# Shaping a minibinder against a PadR family regulator

How can a small protein grip a surface where oily side chains lie among charged and hydrogen-bonding ones? This largely helical site on a PadR family transcriptional regulator from Burkholderiaceae poses that problem to an 84-residue, three-helix minibinder. Every structure and binding effect described here is inferred by computation, not observed in an experiment.

The target sequence: MKRQFLGLLARVYVLQFALEVPATVAMLADMLLQYGFQVDIGTVRPLLRTLQMEGYLESVLRDGIGRVYQLTERGREELAASRQHIDELHRRLHAELPTPDTPREA

The starting binder: SKEIRKEKDKILDKAFDRMEKVVDDAKKKGLLEKEETKFRVAKRMYKIAQEAIKEVIEVDPEAKKNADFAIEQLVAVIAFLLNR

Folding the sequences together gives this model.
């Protein structure tokens, strides 16, 4: 089974996470598991490497902890643009396909 | 529990496979070139996402409290798949 979902969705969550706090691969993998992704460190590490190569993340090696990732300024800009795009798409979709069983409310 | 989590993962994996197939087919047909047809593809994927969330809630009723967040996650997936 493909894990393409990790490469697509996890980019936004990893950037959002690294905005809030510097994190190791293990911390990021745990957070993704908490949000329902089926991932492990071996799955997350290539994603972090890609984001780092694209200039969205940077890392430092910390004694006793390991490699810690944090968001660059370019990463903050990319996250903001991505979130705006996603939110706009969501509004358009929801307007045309509201949840069928959700009471509109009276 | 671990069994409930495994079932939820299976439901989401199935939904992602279906969305990926929709995008792949749409790409072959050139449907991602124009805004109108691209949004039509997005609507089909959104229906898949809504169905998946409903199935997740059936397996784990507590997930209903996170339904808005779960649908946001799936909309993010739709956005990324359509803009690759």
């Amino acid at each position: 089974m493909k894990r393409q979902f990790l490469g697509l969705l996890a980019r936004v969550y990893v950037l959002q996470f690294a905005l809030e706090v510097p994190a190791t691969v293990a911390m990021l993998a745990d957070m993704l598991l908490q949000y329902g992704f089926q991932v492990d460190i071996g799955t997350v590490r290539p994603l972090l490497r890609t984001l780092q190569m694209e200039g969205y993340l940077e890392s430092v090696l910390r004694d006793g902890i390991g490699r810690v990732y944090q968001l660059t300024e370019r990463g903050r800009e990319e996250l903001a643009a991505s979130r705006q795009h996603i939110d706009e798409l969501h509004r358009r979709l929801h307007a045309e396909l509201p949840t069928p069983d959700t009471p509109r409310e009276a | 529990s671990k069994e409930i989590r495994k079932e939820k993962d299976k439901i989401l994996d199935k939904a992602f496979d279906r969305m990926e197939k929709v995008v792949d087919d749409a790409k072959k047909k050139g449907l991602l070139e124009k805004e109108e047809t691209k949004f039509r593809v997005a609507k089909r994927m959104y229906k898949i996402a809504q169905e998946a969330i409903k199935e997740v809630i059936e397996v784990d009723p507590e997930a209903k409290k996170n339904a808005d967040f779960a649908i946001e996650q799936l909309v993010a997936v739709i956005a990324f798949l359509l803009n690759r």

Each step mutates the incumbent, the best binder so far.

## 1. What happens on changing lysine 43 to arginine and leucine 81 to tyrosine?

Lys43, in helix 2, touches target Leu93 and Leu97 and forms a salt bridge with target Glu96. Leu81, in helix 3, has no steady contact. The variant comes out behind in the prediction and is dropped. It cannot be placed reliably, so contacts offer no explanation.

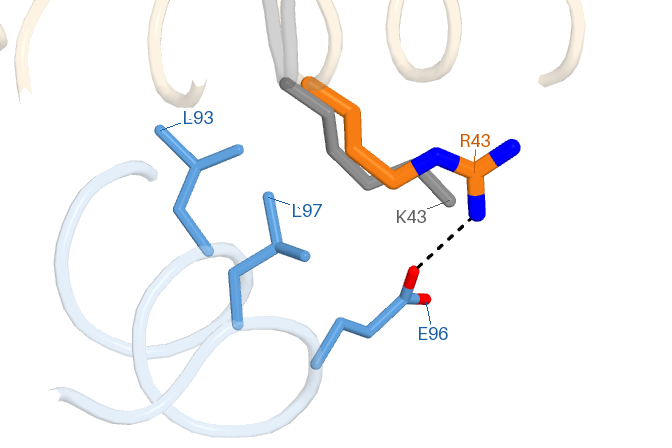
Lysine 43 to arginine, with the old side chain gray, the new one orange, and target Leu93, Glu96 and Leu97 blue. In every panel, a dashed line is a polar contact in that particular model; the description keeps to bonds found in a majority of the models.

## 2. What about valine 75 to asparagine and phenylalanine 80 to lysine?

In helix 3, Val75 meets target Leu89 and His90, while Phe80 covers target Leu8 and Val12. The prediction puts this pair far behind, with no dependable binding arrangement. Burying an amide and a charge against oily residues is probably costly.

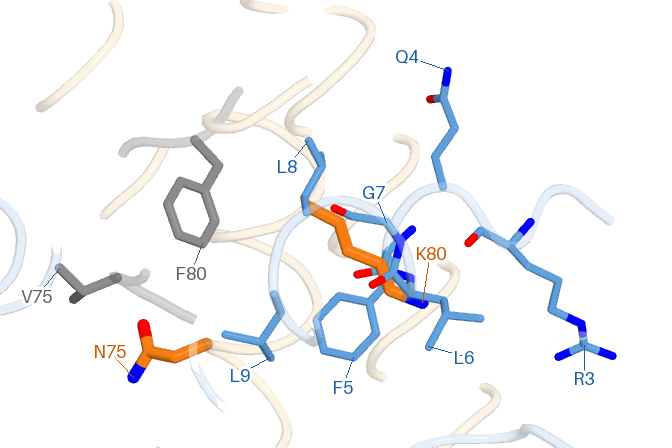
Valine 75 to asparagine and phenylalanine 80 to lysine, overlaid on the earlier pose, with target Arg3 through Leu9.

## 3. How do aspartate 13 to leucine and phenylalanine 39 to leucine fare?

Asp13, in helix 1, touches target Met1. Phe39, in helix 2, spans target Leu89, Arg92, Leu93 and Glu96. The variant comes out far behind, and its placement is uncertain. Leucine may be too small to replace the ring, though either mutation could be responsible.

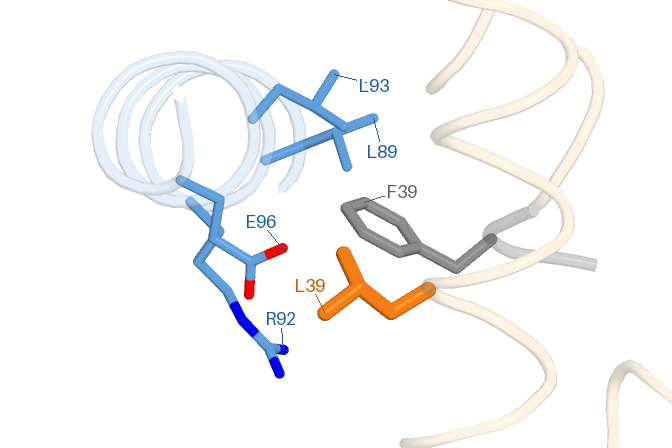
Phenylalanine 39 to leucine, with target Leu89, Arg92, Leu93 and Glu96.

## 4. What follows from tyrosine 46 to aspartate and arginine 84 to valine?

Tyr46, in helix 2, rests against target Leu93 and Leu97; terminal Arg84 has no steady partner. This design falls far behind in the prediction. No convincing complex emerges, plausibly because a short, charged aspartate cannot cover leucines as a ring does.

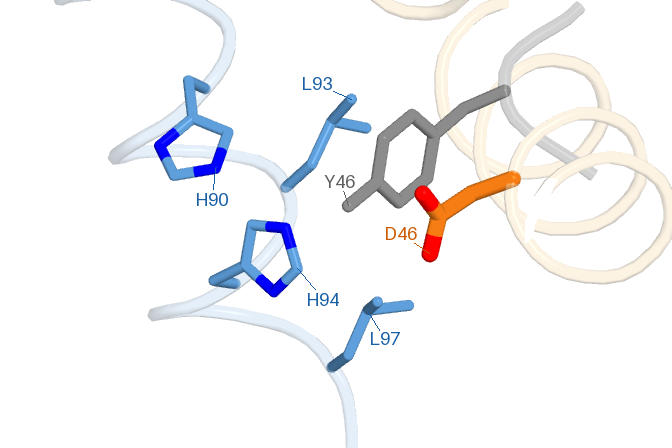
Tyrosine 46 to aspartate, with target His90, Leu93, His94 and Leu97.

## 5. What do phenylalanine 69 to leucine and valine 75 to isoleucine do?

Along helix 3, Phe69 contacts target Tyr13 and Tyr35, and Val75 contacts target Leu89 and His90. The pair comes out ahead in the prediction and becomes the incumbent.

Leu69 keeps only target Tyr35, while Ile75 adds target Leu93. Binder Ile78 and Ala79 now reach target Leu89 and Ile86 respectively, although binder Gln50 and Asn83 lose hydrogen bonds. Broader nonpolar packing seems to outweigh those losses.

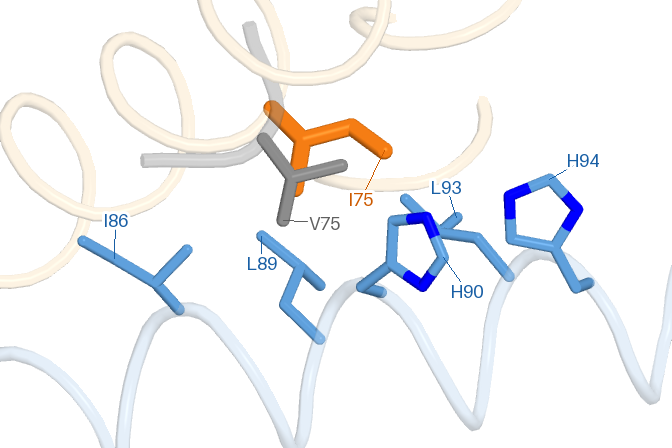
Valine 75 to isoleucine, with target Leu89, His90 and Leu93.

## 6. Where do phenylalanine 16 to glutamate and valine 77 to glutamate lead?

Phe16, in helix 1, lies against target Met1 and Phe5; Val77, in helix 3, meets target Phe5 and Leu9. The variant lands far behind, without a trustworthy pose. Two carboxylates around the target's Phe5 would probably shed water with little compensation.

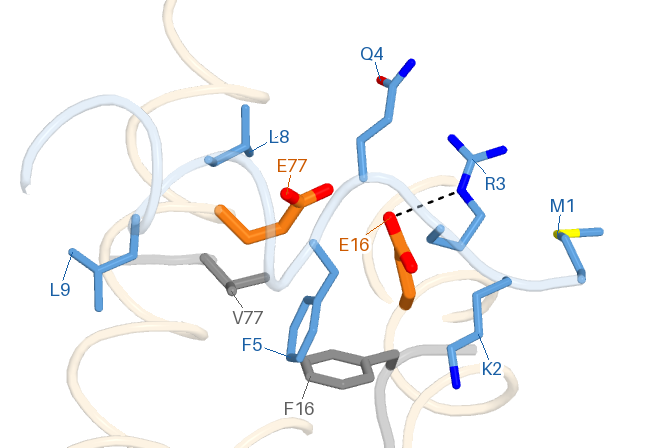
Phenylalanine 16 and valine 77 to glutamate, with target Met1, Phe5 and Leu9.

## 7. What comes of aspartate 17 to asparagine and lysine 47 to arginine?

Asp17, in helix 1, forms a salt bridge with target Lys2, while Lys47, in helix 2, now lacks a steady contact. In the prediction, the pair comes out behind. Arg47 reaches target Leu97, but Asn17 reduces the bridge to a hydrogen bond, and binder Glu20 loses its bond to target Gln4. The polar losses may exceed the packing gain.

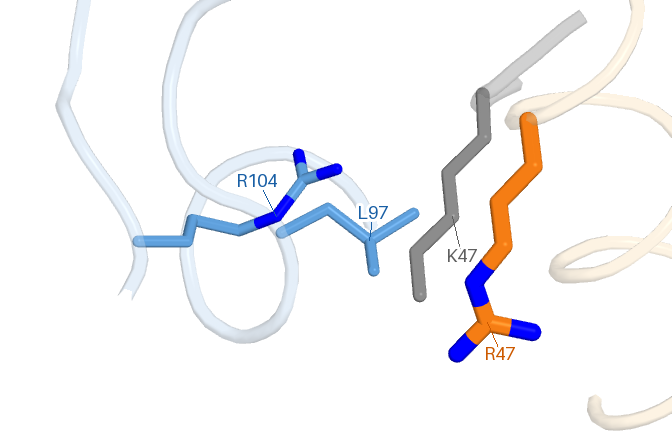
Lysine 47 to arginine, with target Leu97 and Arg104.

## 8. What if glutamate 20 to aspartate accompanies lysine 47 to arginine?

Glu20, in helix 1, pairs with target Lys2, hydrogen-bonds to target Gln4 and touches target Phe5. Lys47 has no regular partner. This combination comes out far behind and cannot be positioned with confidence. The shorter acid may not reach its partners, though it is never tested alone.

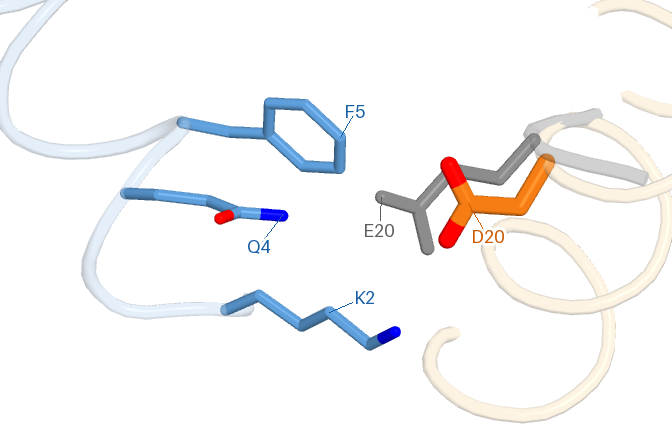
Glutamate 20 to aspartate, overlaid on the earlier pose, with target Lys2, Gln4 and Phe5.

## 9. How about lysine 34 to asparagine and phenylalanine 80 to isoleucine?

Loop residue Lys34 makes no lasting contact, while Phe80 now touches target Leu8, Leu9, Val12 and Ile86. The prediction places the variant far ahead, and both mutations carry forward.

Asn34 stays unengaged, and Ile80 keeps only target Leu8 and Val12. However, binder Glu36 gains a salt bridge to target Arg92, and binder Ala42 and Ala79 meet target Leu89. A smaller nonpolar side chain may let the helices settle better, though the loop mutation could contribute.

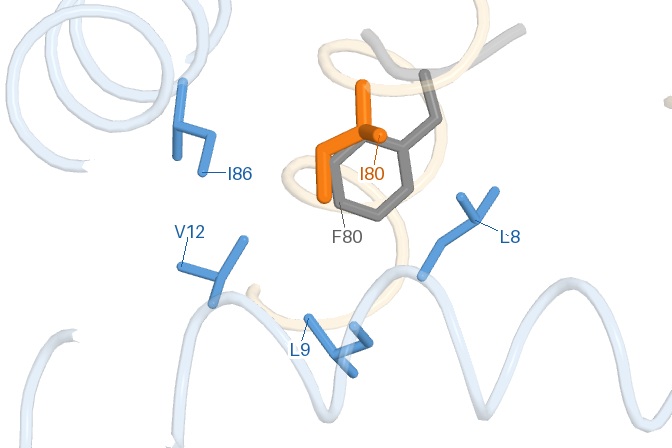
Phenylalanine 80 to isoleucine, with target Leu8, Leu9, Val12 and Ile86.

## 10. What results from valine 23 to alanine and valine 77 to isoleucine?

Val23, in helix 1, has no steady target contact; Val77 sits against target Phe5 and Leu9. The variant comes out about level, so the incumbent stays. Ala23 gains nothing, Ile77 keeps only target Leu9, and binder Phe16 and Leu81 lose target Lys2 and Leu8 respectively. These shifts appear tolerable.

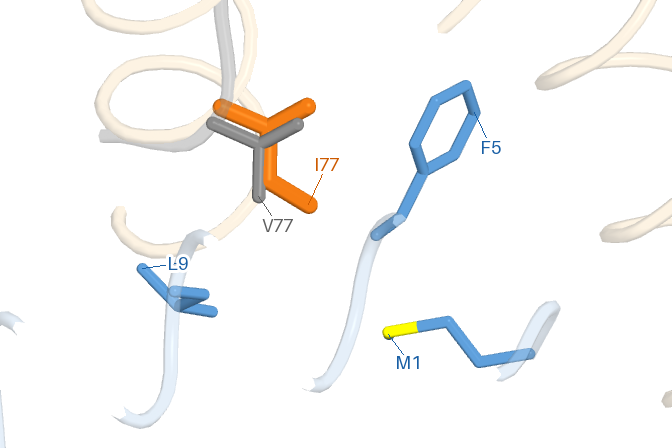
Valine 77 to isoleucine, with target Met1, Phe5 and Leu9.

## 11. How do valine 77 to tryptophan and arginine 84 to isoleucine compare?

Val77 contacts target Phe5 and Leu9, and Arg84 grazes target Leu8. The design comes out far behind in the prediction. Ile84 gains target Leu89 and a backbone hydrogen bond to target His85, but Trp77 loses target Leu9, and binder Glu20, Ala42 and Glu72 lose contacts too. The bulky ring may wedge the surfaces apart.

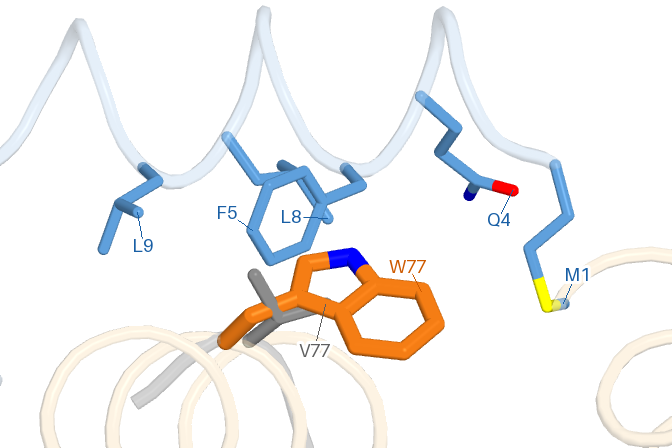
Valine 77 to tryptophan, with target Phe5, Leu8 and Leu9.

## 12. What about glutamate 20 to glutamine and glutamine 73 to threonine?

Glu20 hydrogen-bonds to target Gln4 and touches target Phe5. Gln73, in helix 3, rests on target Leu9 and hydrogen-bonds to the target's Tyr13 and Tyr35 backbone. The pair finishes far behind. All three bonds vanish, leaving Gln20 and Thr73 just brushing target Phe5 and Leu9 respectively. Threonine is probably too short to stand in for glutamine.

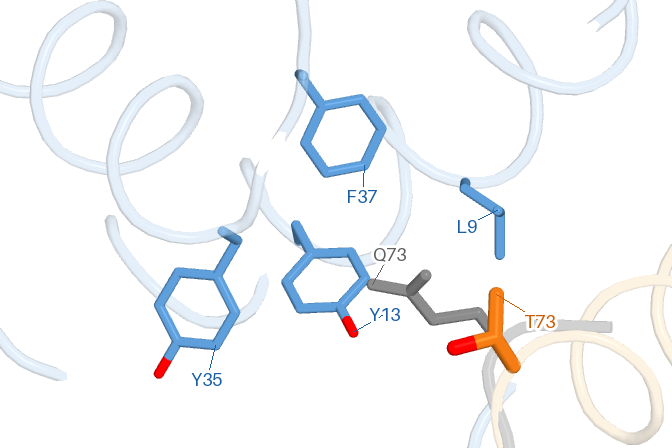
Glutamine 73 to threonine, with target Leu9, Tyr13 and Tyr35.

## 13. What do alanine 42 to leucine and tyrosine 46 to histidine bring?

In helix 2, Ala42 touches target Leu89 and Tyr46 touches target Leu93. The prediction leaves this variant far behind. Both contacts persist, but binder Phe39 loses those same leucines, and the bridge to target Arg92 passes from binder Glu36 to Glu35. Added bulk at position 42 may displace Phe39, although histidine could share the blame.

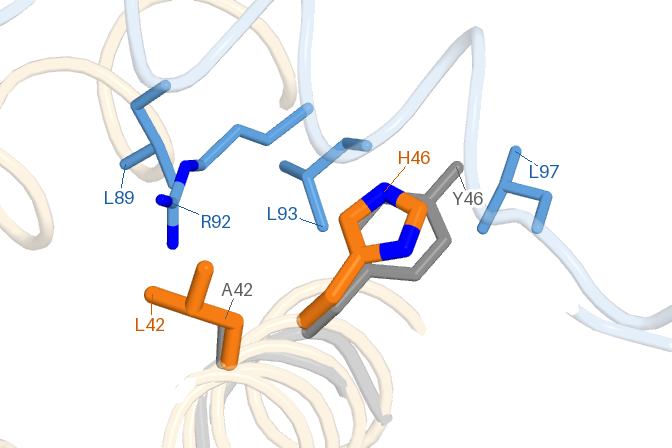
Alanine 42 to leucine and tyrosine 46 to histidine, the old binder overlaid on the new pose, with target Leu89, Arg92 and Leu93.

## 14. What happens with aspartate 17 to tryptophan and valine 77 to methionine?

Asp17 pairs with target Lys2, and Val77 meets target Phe5 and Leu9. The result is roughly even, and neither mutation is kept. Trp17 skims target Met1, Met77 retains target Phe5, and binder Glu20 and Glu72 lose hydrogen bonds. Binder Asp9 and Asp13 now form salt bridges with target Lys2, which may compensate.

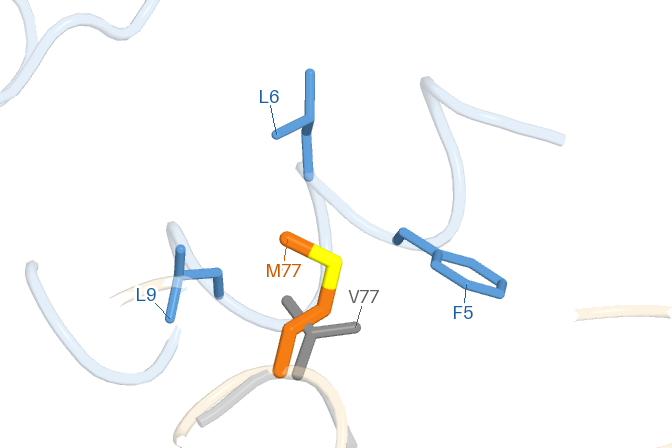
Valine 77 to methionine, with target Phe5, Leu6 and Leu9.

## 15. Where do glutamate 35 to lysine and glutamine 73 to leucine land?

Glu35, in helix 2, grazes target Arg92; Gln73 links target Leu9, Tyr13 and Tyr35. The variant comes out far behind in the prediction. Lys35 pairs with target Glu88, and Leu73 touches target Leu9 and Tyr13, but its side chain cannot hydrogen-bond. Binder Leu69 also loses target Tyr35. With step 12, this suggests that glutamine's polar tip matters.

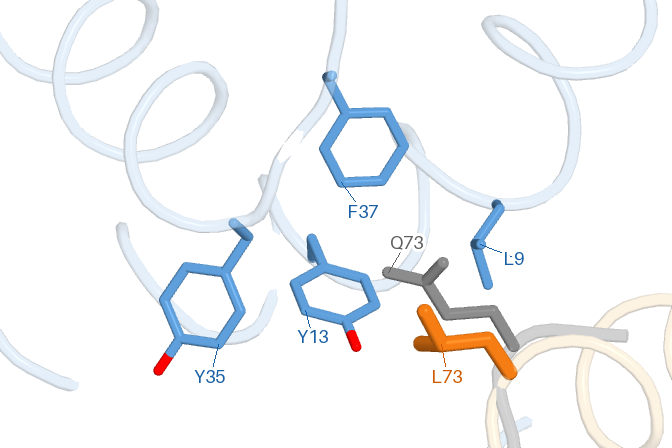
Glutamine 73 to leucine, with target Leu9, Tyr13 and Tyr35.

## 16. How do phenylalanine 16 to tyrosine and glutamate 35 to phenylalanine fare?

Phe16 covers target Met1, Lys2 and Phe5, while Glu35 just reaches target Arg92. This pair comes out behind. Phe35 leans on that arginine, but Tyr16 keeps only target Phe5, and binder Glu20 and Ala42 lose target Gln4 and Leu89 respectively. Either larger side chain might shift the fit.

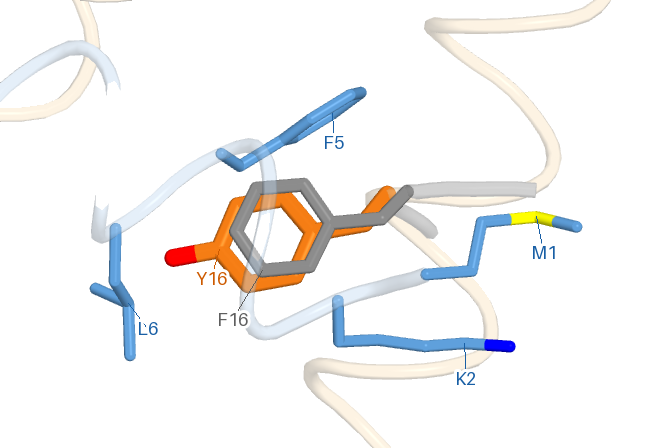
Phenylalanine 16 to tyrosine, with target Met1, Lys2 and Phe5.

## 17. What follows from valine 77 to isoleucine and isoleucine 80 to leucine?

Val77 touches target Phe5 and Leu9, and Ile80 touches target Leu8 and Val12. The variant comes out ahead in the prediction and replaces the incumbent.

Those contacts survive, and Leu80 adds target Ser82 and Ile86, while binder Asp17 and Glu20 lose their polar links to target Lys2 and Gln4. Leucine's branching may help it span both target helices. Step 10's level result with Ile77 fits that reading, without isolating Leu80.

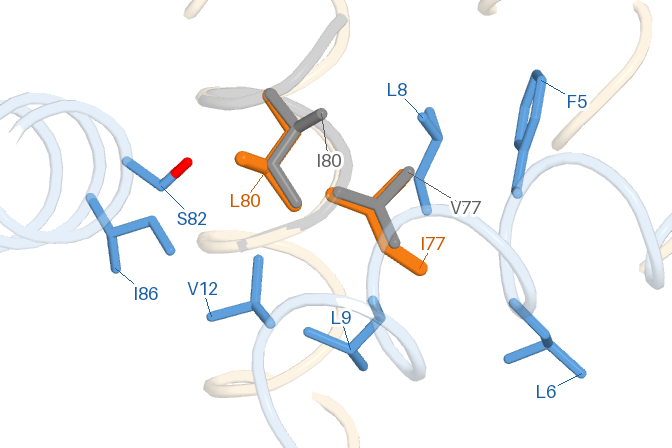
Isoleucine 80 to leucine and valine 77 to isoleucine, with target Phe5, Leu8, Leu9, Val12, Ser82 and Ile86.

## 18. What comes of methionine 19 to threonine and arginine 84 to glutamine?

Met19, in helix 1, brushes target Phe5, as Arg84 does target Leu8. The prediction is about level, and the incumbent stands. Thr19 meets that phenylalanine more fully and Gln84 still only grazes the leucine, changes apparently too marginal to matter.

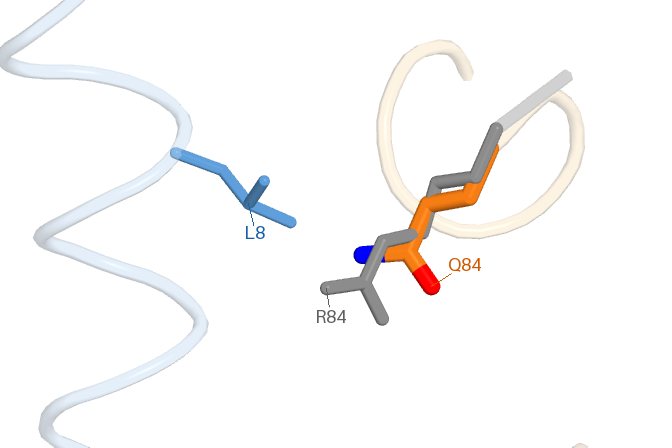
Arginine 84 to glutamine, with target Leu8.

## Which design leads, and what does this target want?

The design from step 17 comes out far ahead of the start in the prediction, with a confidently modelled interface. It carries Asn34, Leu69, Ile75, Ile77 and Leu80.

Its sequence: SKEIRKEKDKILDKAFDRMEKVVDDAKKKGLLENEETKFRVAKRMYKIAQEAIKEVIEVDPEAKKNADLAIEQLIAIIALLLNR

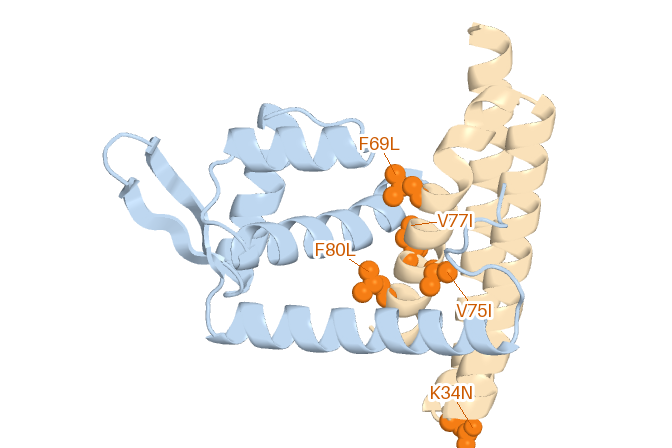
The final complex, with the target pale blue, the binder pale orange and side chains that differ from the start as orange spheres.

The predictions favor medium-sized nonpolar side chains along binder helix 3: Ile75 against target Leu89, His90 and Leu93, Ile77 against target Phe5 and Leu9, and Leu80 between target Leu8, Val12 and Ile86. Around them, they favor keeping the binder's aromatic Phe16, Phe39 and Tyr46 and its small Ala42. Binder Gln73 supplies hydrogen bonds to the target's Tyr13 and Tyr35 backbone, and binder Glu36 pairs with target Arg92.

Because mutations come in pairs, lessons about single positions remain inferences. On that footing, the predictions argue against charges at binder positions 16, 46, 77 and 80, a polar residue at 75, much more bulk at 42 or 77, and trading Gln73 for a shorter or purely oily side chain.